Target, a DUF771 domain-containing protein from Bacillaceae: MKLSLHDLPVSEQAVYTALKELPLEEKKTLWRLLQYTNKDHICLIPFPTANVAALNAKNIIVENPNYRGSGKSYYVLRNAPHLMKKLQAFAGRPNPLS

Starting nanobody, numbered sequentially rather than by an antibody scheme: QVQLQESGGGLVQPGGSLRLSCAASGFTVGSYYMSWVRQAPGEGREWVSYIFPDGGEAYYADSVKGRFTIARDNVKNTLYLLMDSLKSDDTAVYYCARFPIYRRGSSKPVGTEVWGQGTQVTVSS

Here is the predicted structure of the unmutated complex.
């Protein structure tokens, strides 16, 4: 299955284009986070790396201010819910952003 | 019952190597973020490394990058930390930990935070 720009709402197409232009290590990082992001756009990781910080600086992910436990929680692609669902449907497949 | 048990710590000279093991029971190590965290005398806990579930990528703190390797054996249900080029600053109690994880179909994380009792690593000449 191949993700096409035209499969997305117009409001999300610019987000998809921005993701395709990410550096390779940031694409890999986002792909791993998406595998463990829930329907409410929430993920949790033990510790943010430099690639996670870069995604945060680009607003692709945003710190979850309501999380107080160990590790760090983020909202992922809240402005592109259809894109997120389509990317998550590639679970177990090569990263579609490559 | 979910449990983690570390082993493999000990006394080693600077430049030496150790392999820490973390035997897990009551859950599958491949299904969770698994991590190593250390605590030096008089200090707080410091993140060392973690590994994503499944065939997941590993991540490291800058202080250990290039010297330490986290690995997982799904057959033995065991997490490892391979430590090379050890320094006195690596002296600490090393803890294995499981972190909760979000899954796509739920609004709550799966699992709870679980820690082992720790294993002492001492790097001294």

The site comprised the target's helix around R32 and Y36, the N38–D40 loop, the I42–I45 strand, the loop carrying P46 and F47, and outlying residues including S70 and Q88. All structures and binding effects were computed, not measured, and may be mistaken. Each design was compared with the parent sequence, meaning the best binder so far.

Binding-wise, the P100M/S106W design was predicted to be about unchanged. Methionine rested against target L44 as proline had. Position 106 hydrogen-bonded to target N38 through its backbone, which may explain why a much larger side chain was tolerated.

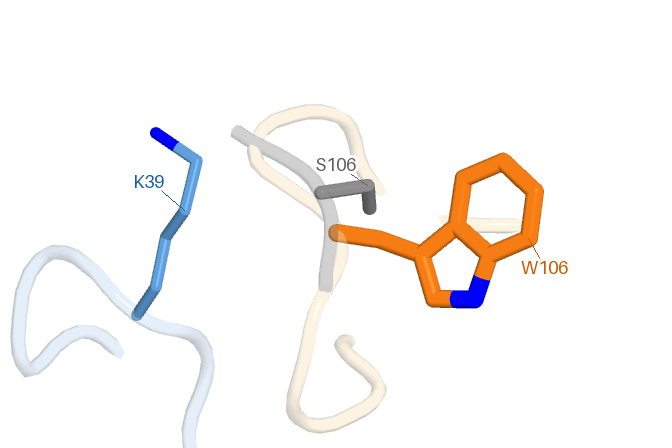
S106W beside target K39, with the old side chain gray, the new one orange and the target blue. Throughout, dashed lines are the polar contacts of just the one model drawn; the discussion ignores those that don't recur across predictions.

E57M/E113Q modified the binder next, and its predicted affinity held steady. M57 touched target K28 as well as R32, Q113 kept the hydrogen bond to target S70, and binder Y59 gained one to target T29. Neither negative charge appeared essential.

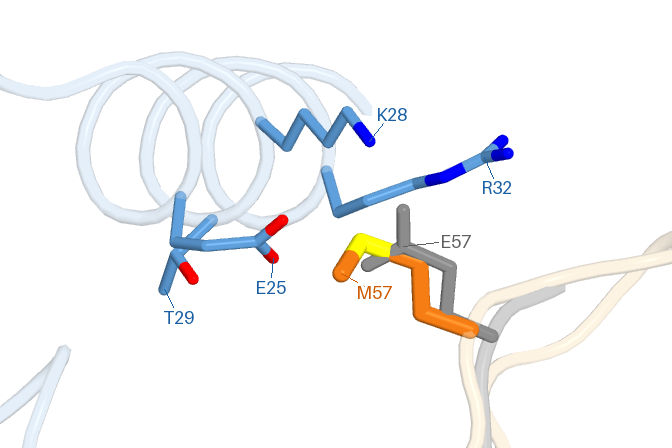
E57M with target E25, K28, T29 and R32.

E57G/Y102R was expected to weaken binding. Glycine, lacking a side chain, gave up most contact with target R32. The Y102 ring had lain against target N38, I42, C43 and L44, whereas arginine reached only N38 and I42. Either loss could have contributed.

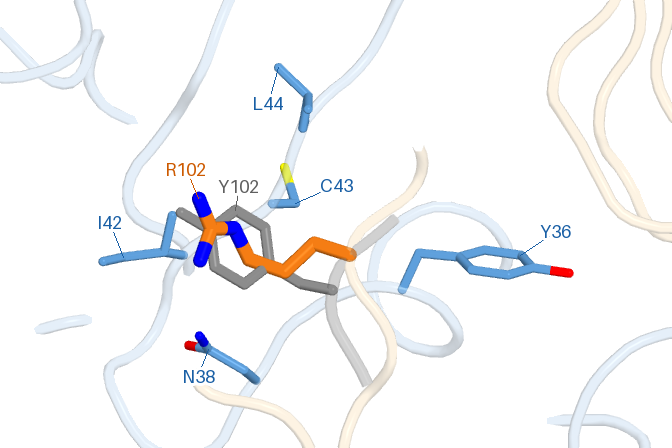
Y102R with target N38, I42, C43 and L44.

With Y102R/R104L, modelled binding weakened. R102 retained only target I42, suggesting that a flexible, charged chain covered the strand less well than a flat ring. L104 kept the backbone hydrogen bond to target K39 and still touched Q88, but lost arginine's bond to the Q88 backbone.

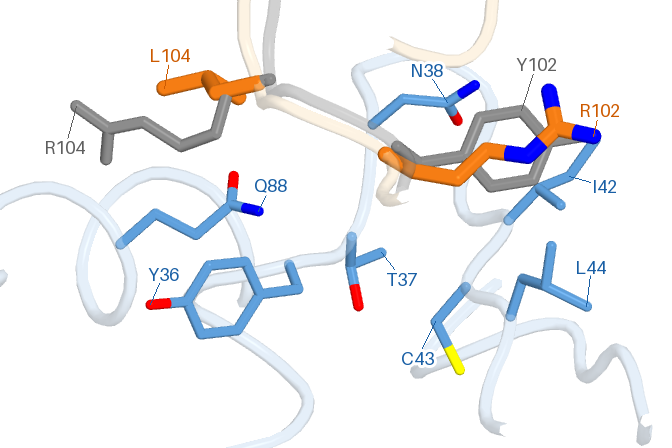
Y102R/R104L with target N38, I42, L44 and Q88.

The Y50H/Y102F design was impaired in predicted binding. Phenylalanine preserved the contacts of Y102. The smaller H50 still touched target F47 but lost the hydrogen bond to its backbone and the contact with target P46, a plausible cost. Binder E57 also left target R32.

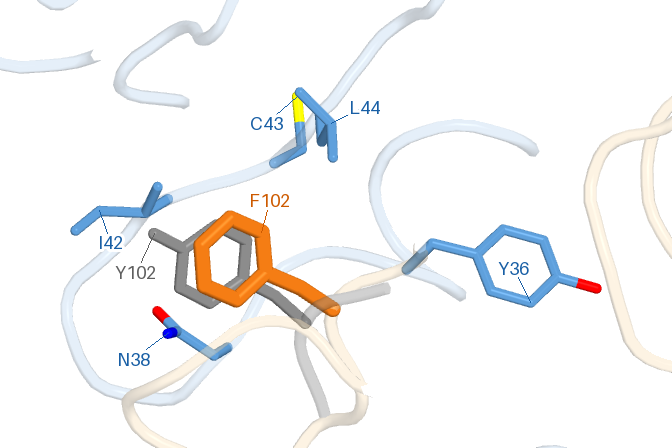
Y102F with target N38, I42, C43 and L44.

The binder was modified through Y102D/R103S, and its computed affinity fell sharply. No reliable pose emerged, so the new contacts were unknown. R103 had only grazed target N38; the likelier problem was placing a short, charged aspartate against the nonpolar target strand.

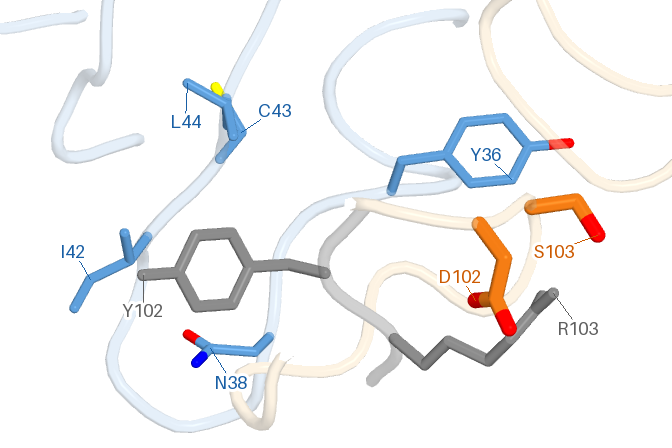
Y102D/R103S laid onto the parent's pose, with target N38, I42, C43 and L44.

Y50R/Y102F was expected to weaken binding greatly, and this design could not be placed with confidence either. Since Y50H/Y102F had fared less badly, arginine seemed especially ill suited to the hydrophobic surface of target P46 and F47.

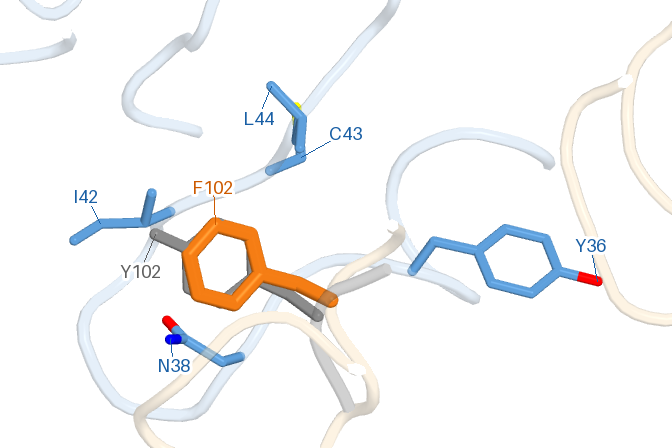
Y102F with target Y36, N38, I42 and L44.

With P53L/Y102F, predicted binding weakened. L53 met target Y36 as proline had, and F102 kept tyrosine's partners, so the contacts did not explain the decline. The starting nanobody remained the parent sequence.

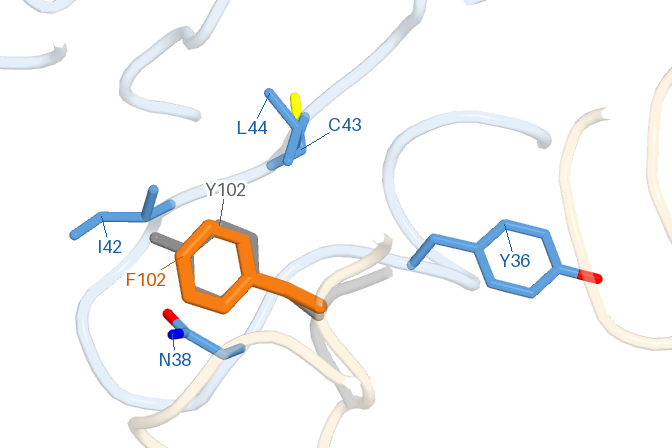
Y102F beside target N38, I42, C43 and L44.

Binding-wise, the S31N/R104P design was predicted to be improved, and it became the parent sequence. Position 31 had no lasting target contact before or after. P104 kept the backbone bond to target K39 but lost arginine's contacts with Q88, while the backbone of binder S107 gained a hydrogen bond to target N38. Proline may have stiffened CDR3 in a useful shape, though neither replacement was tested alone.

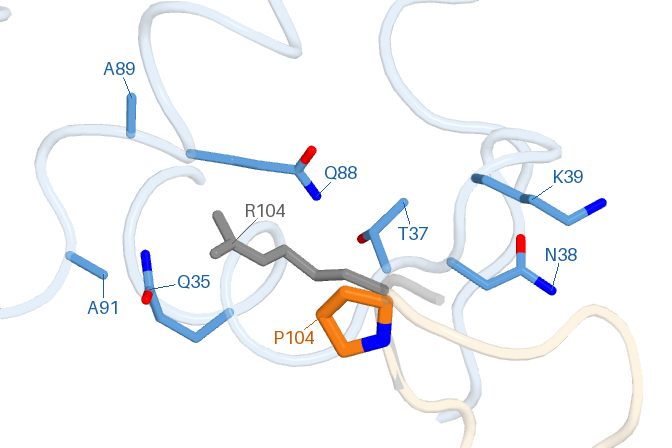
R104P with target Q35, N38, K39 and Q88.

After Y33W/R103L, the binder's modelled affinity held steady, and neither replacement was kept. Tryptophan preserved the hydrogen bond to the target L44 backbone, and both new side chains met target Y36. Binder P104 reached target Q88, and S106 switched its backbone bond from target N38 to K39. The added contacts brought no evident gain.

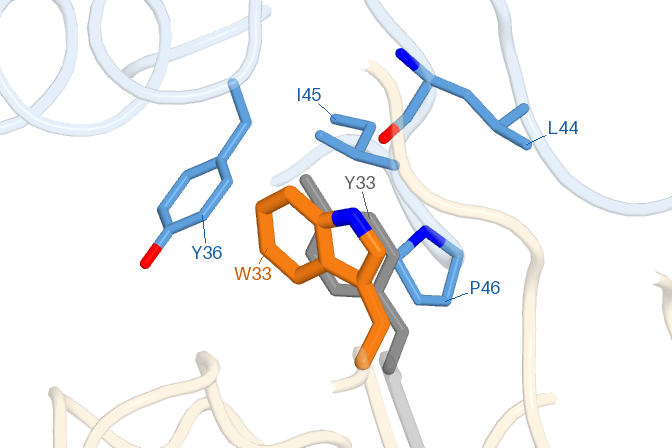
Y33W with target Y36, L44, I45 and P46.

D54L/S106A was expected to leave binding about as it was, so the parent sequence stood. L54 lost aspartate's hydrogen bond to target Y36, and A106 lost the backbone bond to target N38. Those bonds were perhaps dispensable, or offset by binder P104 meeting target Q88.

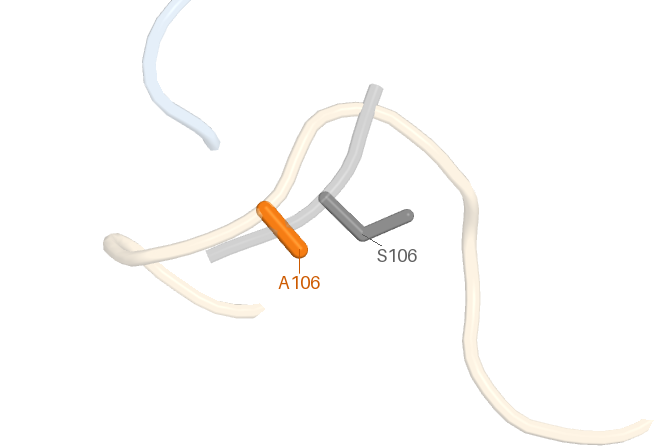
S106A, with no target residue near enough to be drawn.

With F52W/E57D, computed binding held steady, and the pair was set aside. The larger W52 added target L33 to its contacts with R32 and Y36, while the shorter D57 lost a salt bridge to target R32. Hydrogen bonds from binder Y33 and S106 also disappeared, so gains and losses may have cancelled.

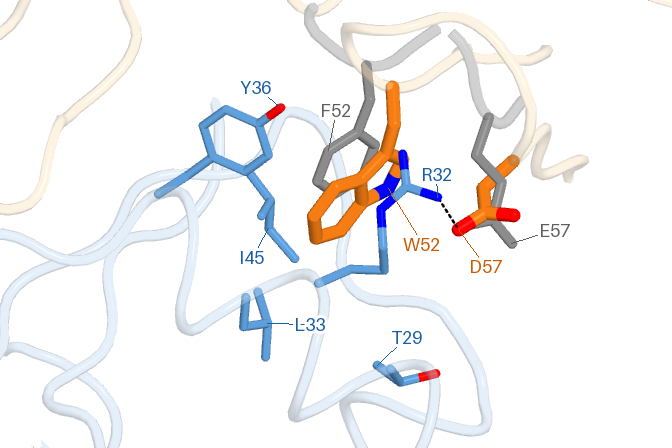
F52W/E57D with target R32, L33 and Y36.

The Y33F/S106T design was improved in predicted binding and became the parent sequence. Lacking the hydroxyl, F33 gave up the bond to the target L44 backbone but sat against target Y36 as well as I45 and P46, a largely nonpolar setting suited to a plain ring. T106 bonded backbone to backbone with target K39 in place of the bond to N38, and binder P104 met target Q88. Similar shifts had accompanied Y33W/R103L without benefit, so the contacts explained the gain only partly.

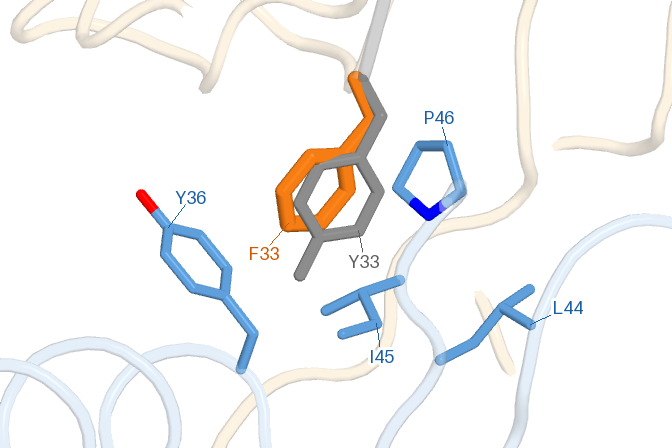
Y33F with target Y36, L44, I45 and P46.

F99W/E113S was introduced, and the binder's predicted affinity fell. W99 kept target P46 and S70 and added G71. E113 had hydrogen-bonded to both the side chain and backbone of target S70, whereas serine made no lasting contact. Since glutamine had been tolerated there, reach probably mattered more than charge, although the bulk of W99 could also have hurt.

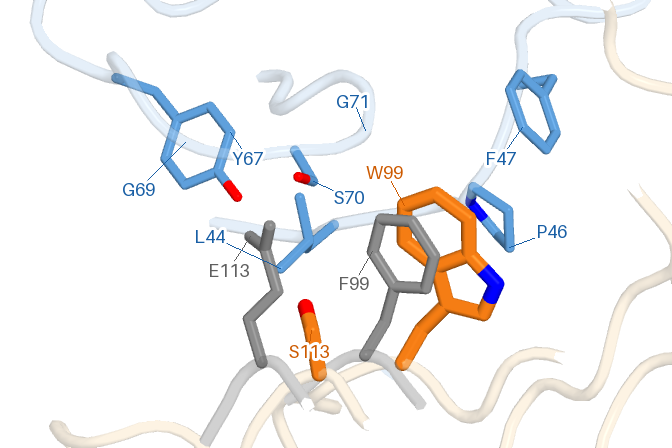
F99W/E113S with target P46, S70 and G71.

Y102W/P104D was expected to weaken binding severely. The pose shifted, with W102 leaving target C43 and L44 for Y67 and S73, and D104 leaving target Q35 and Q88 for K39, N95 and L97. Binder P100 lost target L44, and binder I101 and R103 lost target Y36. New hydrogen bonds apparently could not make up for the displaced CDR3 packing.

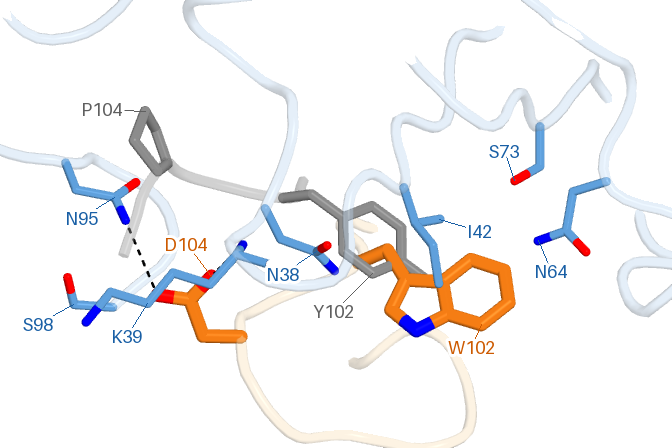
Y102W/P104D with target N38, K39, I42, S73 and N95.

With I101V/S107T, modelled binding improved, and both replacements passed into the parent sequence. V101 still touched target Y36. T107 kept the backbone bond to target N38 but lost serine's bond to D40. The contacts offered no clear explanation, though the branched threonine might have steadied the loop.

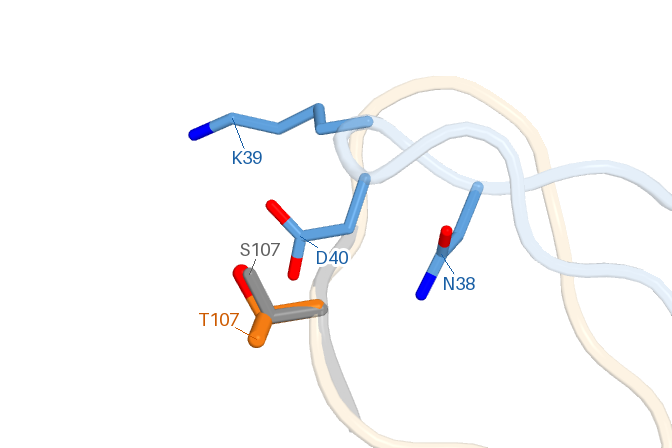
S107T with target N38, K39 and D40.

Binding-wise, the P104R/T106S design, which restored two starting residues, was predicted to be impaired. Arginine regained hydrogen bonds to target K39 and Q88 but lost proline's contact with Q35, and S106 bonded to target N38 instead of K39. This fitted the idea that loop shape outweighed additional hydrogen bonds.

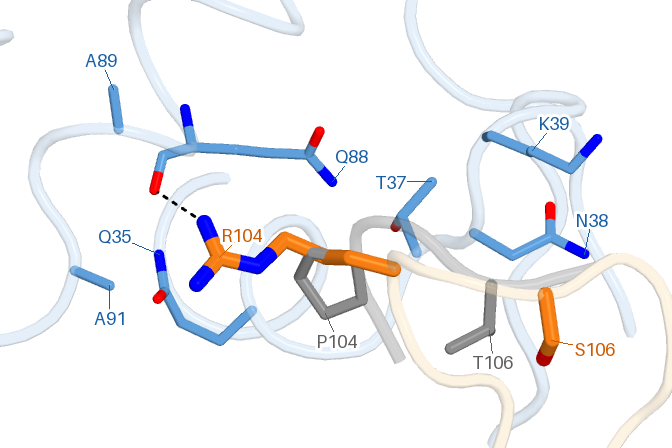
P104R/T106S with target Q35, N38, K39 and Q88.

The binder was modified through F33H/P104R, and its computed affinity fell. The more polar H33 bonded to the target L44 backbone but lost Y36 and I45, and R104 again gave up target Q35. Despite new contacts elsewhere with target I45 and F47, binder T106 and T107 lost their backbone bonds and E57 left target R32. Either replacement could have been responsible.

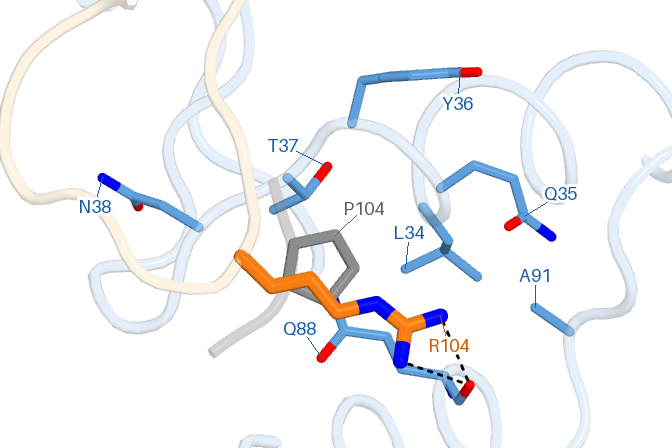
P104R with target Q35, Y36, N38 and Q88.

The best design overall carried S31N/Y33F/I101V/R104P/S106T/S107T. It was predicted to bind far better than the start, with a confidently modelled interface.

Final sequence: QVQLQESGGGLVQPGGSLRLSCAASGFTVGNYFMSWVRQAPGEGREWVSYIFPDGGEAYYADSVKGRFTIARDNVKNTLYLLMDSLKSDDTAVYYCARFPVYRPGTTKPVGTEVWGQGTQVTVSS

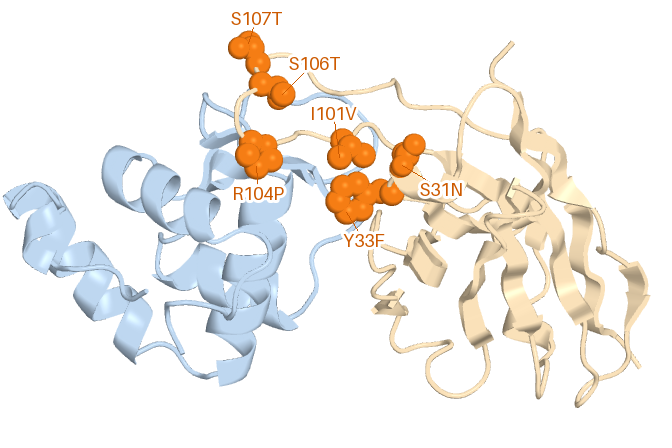
The final complex, with the target pale blue, the binder pale orange and side chains that differ from the start as orange spheres.

The predictions favored a binder that laid aromatic rings along the target's strand and adjoining loop: Y102 on target I42–L44, F33 among target Y36, I45 and P46, and Y50 on target P46 and F47, supported by binder W47 and F99. Binder F52 covered target R32 and Y36, and a long polar side chain at 113 reached target S70. In CDR3 they favored compact V101, P104, T106 and T107, with backbone hydrogen bonds to target N38 and K39, although each arrived in a pair and none earned sole credit.

Binder positions 54, 57 and 100 tolerated some change, and larger rings at 33 or 52 brought no evident gain. The predictions disfavored histidine and especially arginine at 50, a short side chain at 113, and a return to arginine at 104, each seen alongside another replacement. Above all they favored keeping Y102, since every design that replaced it, whether with a charge or another ring, was expected to bind less well.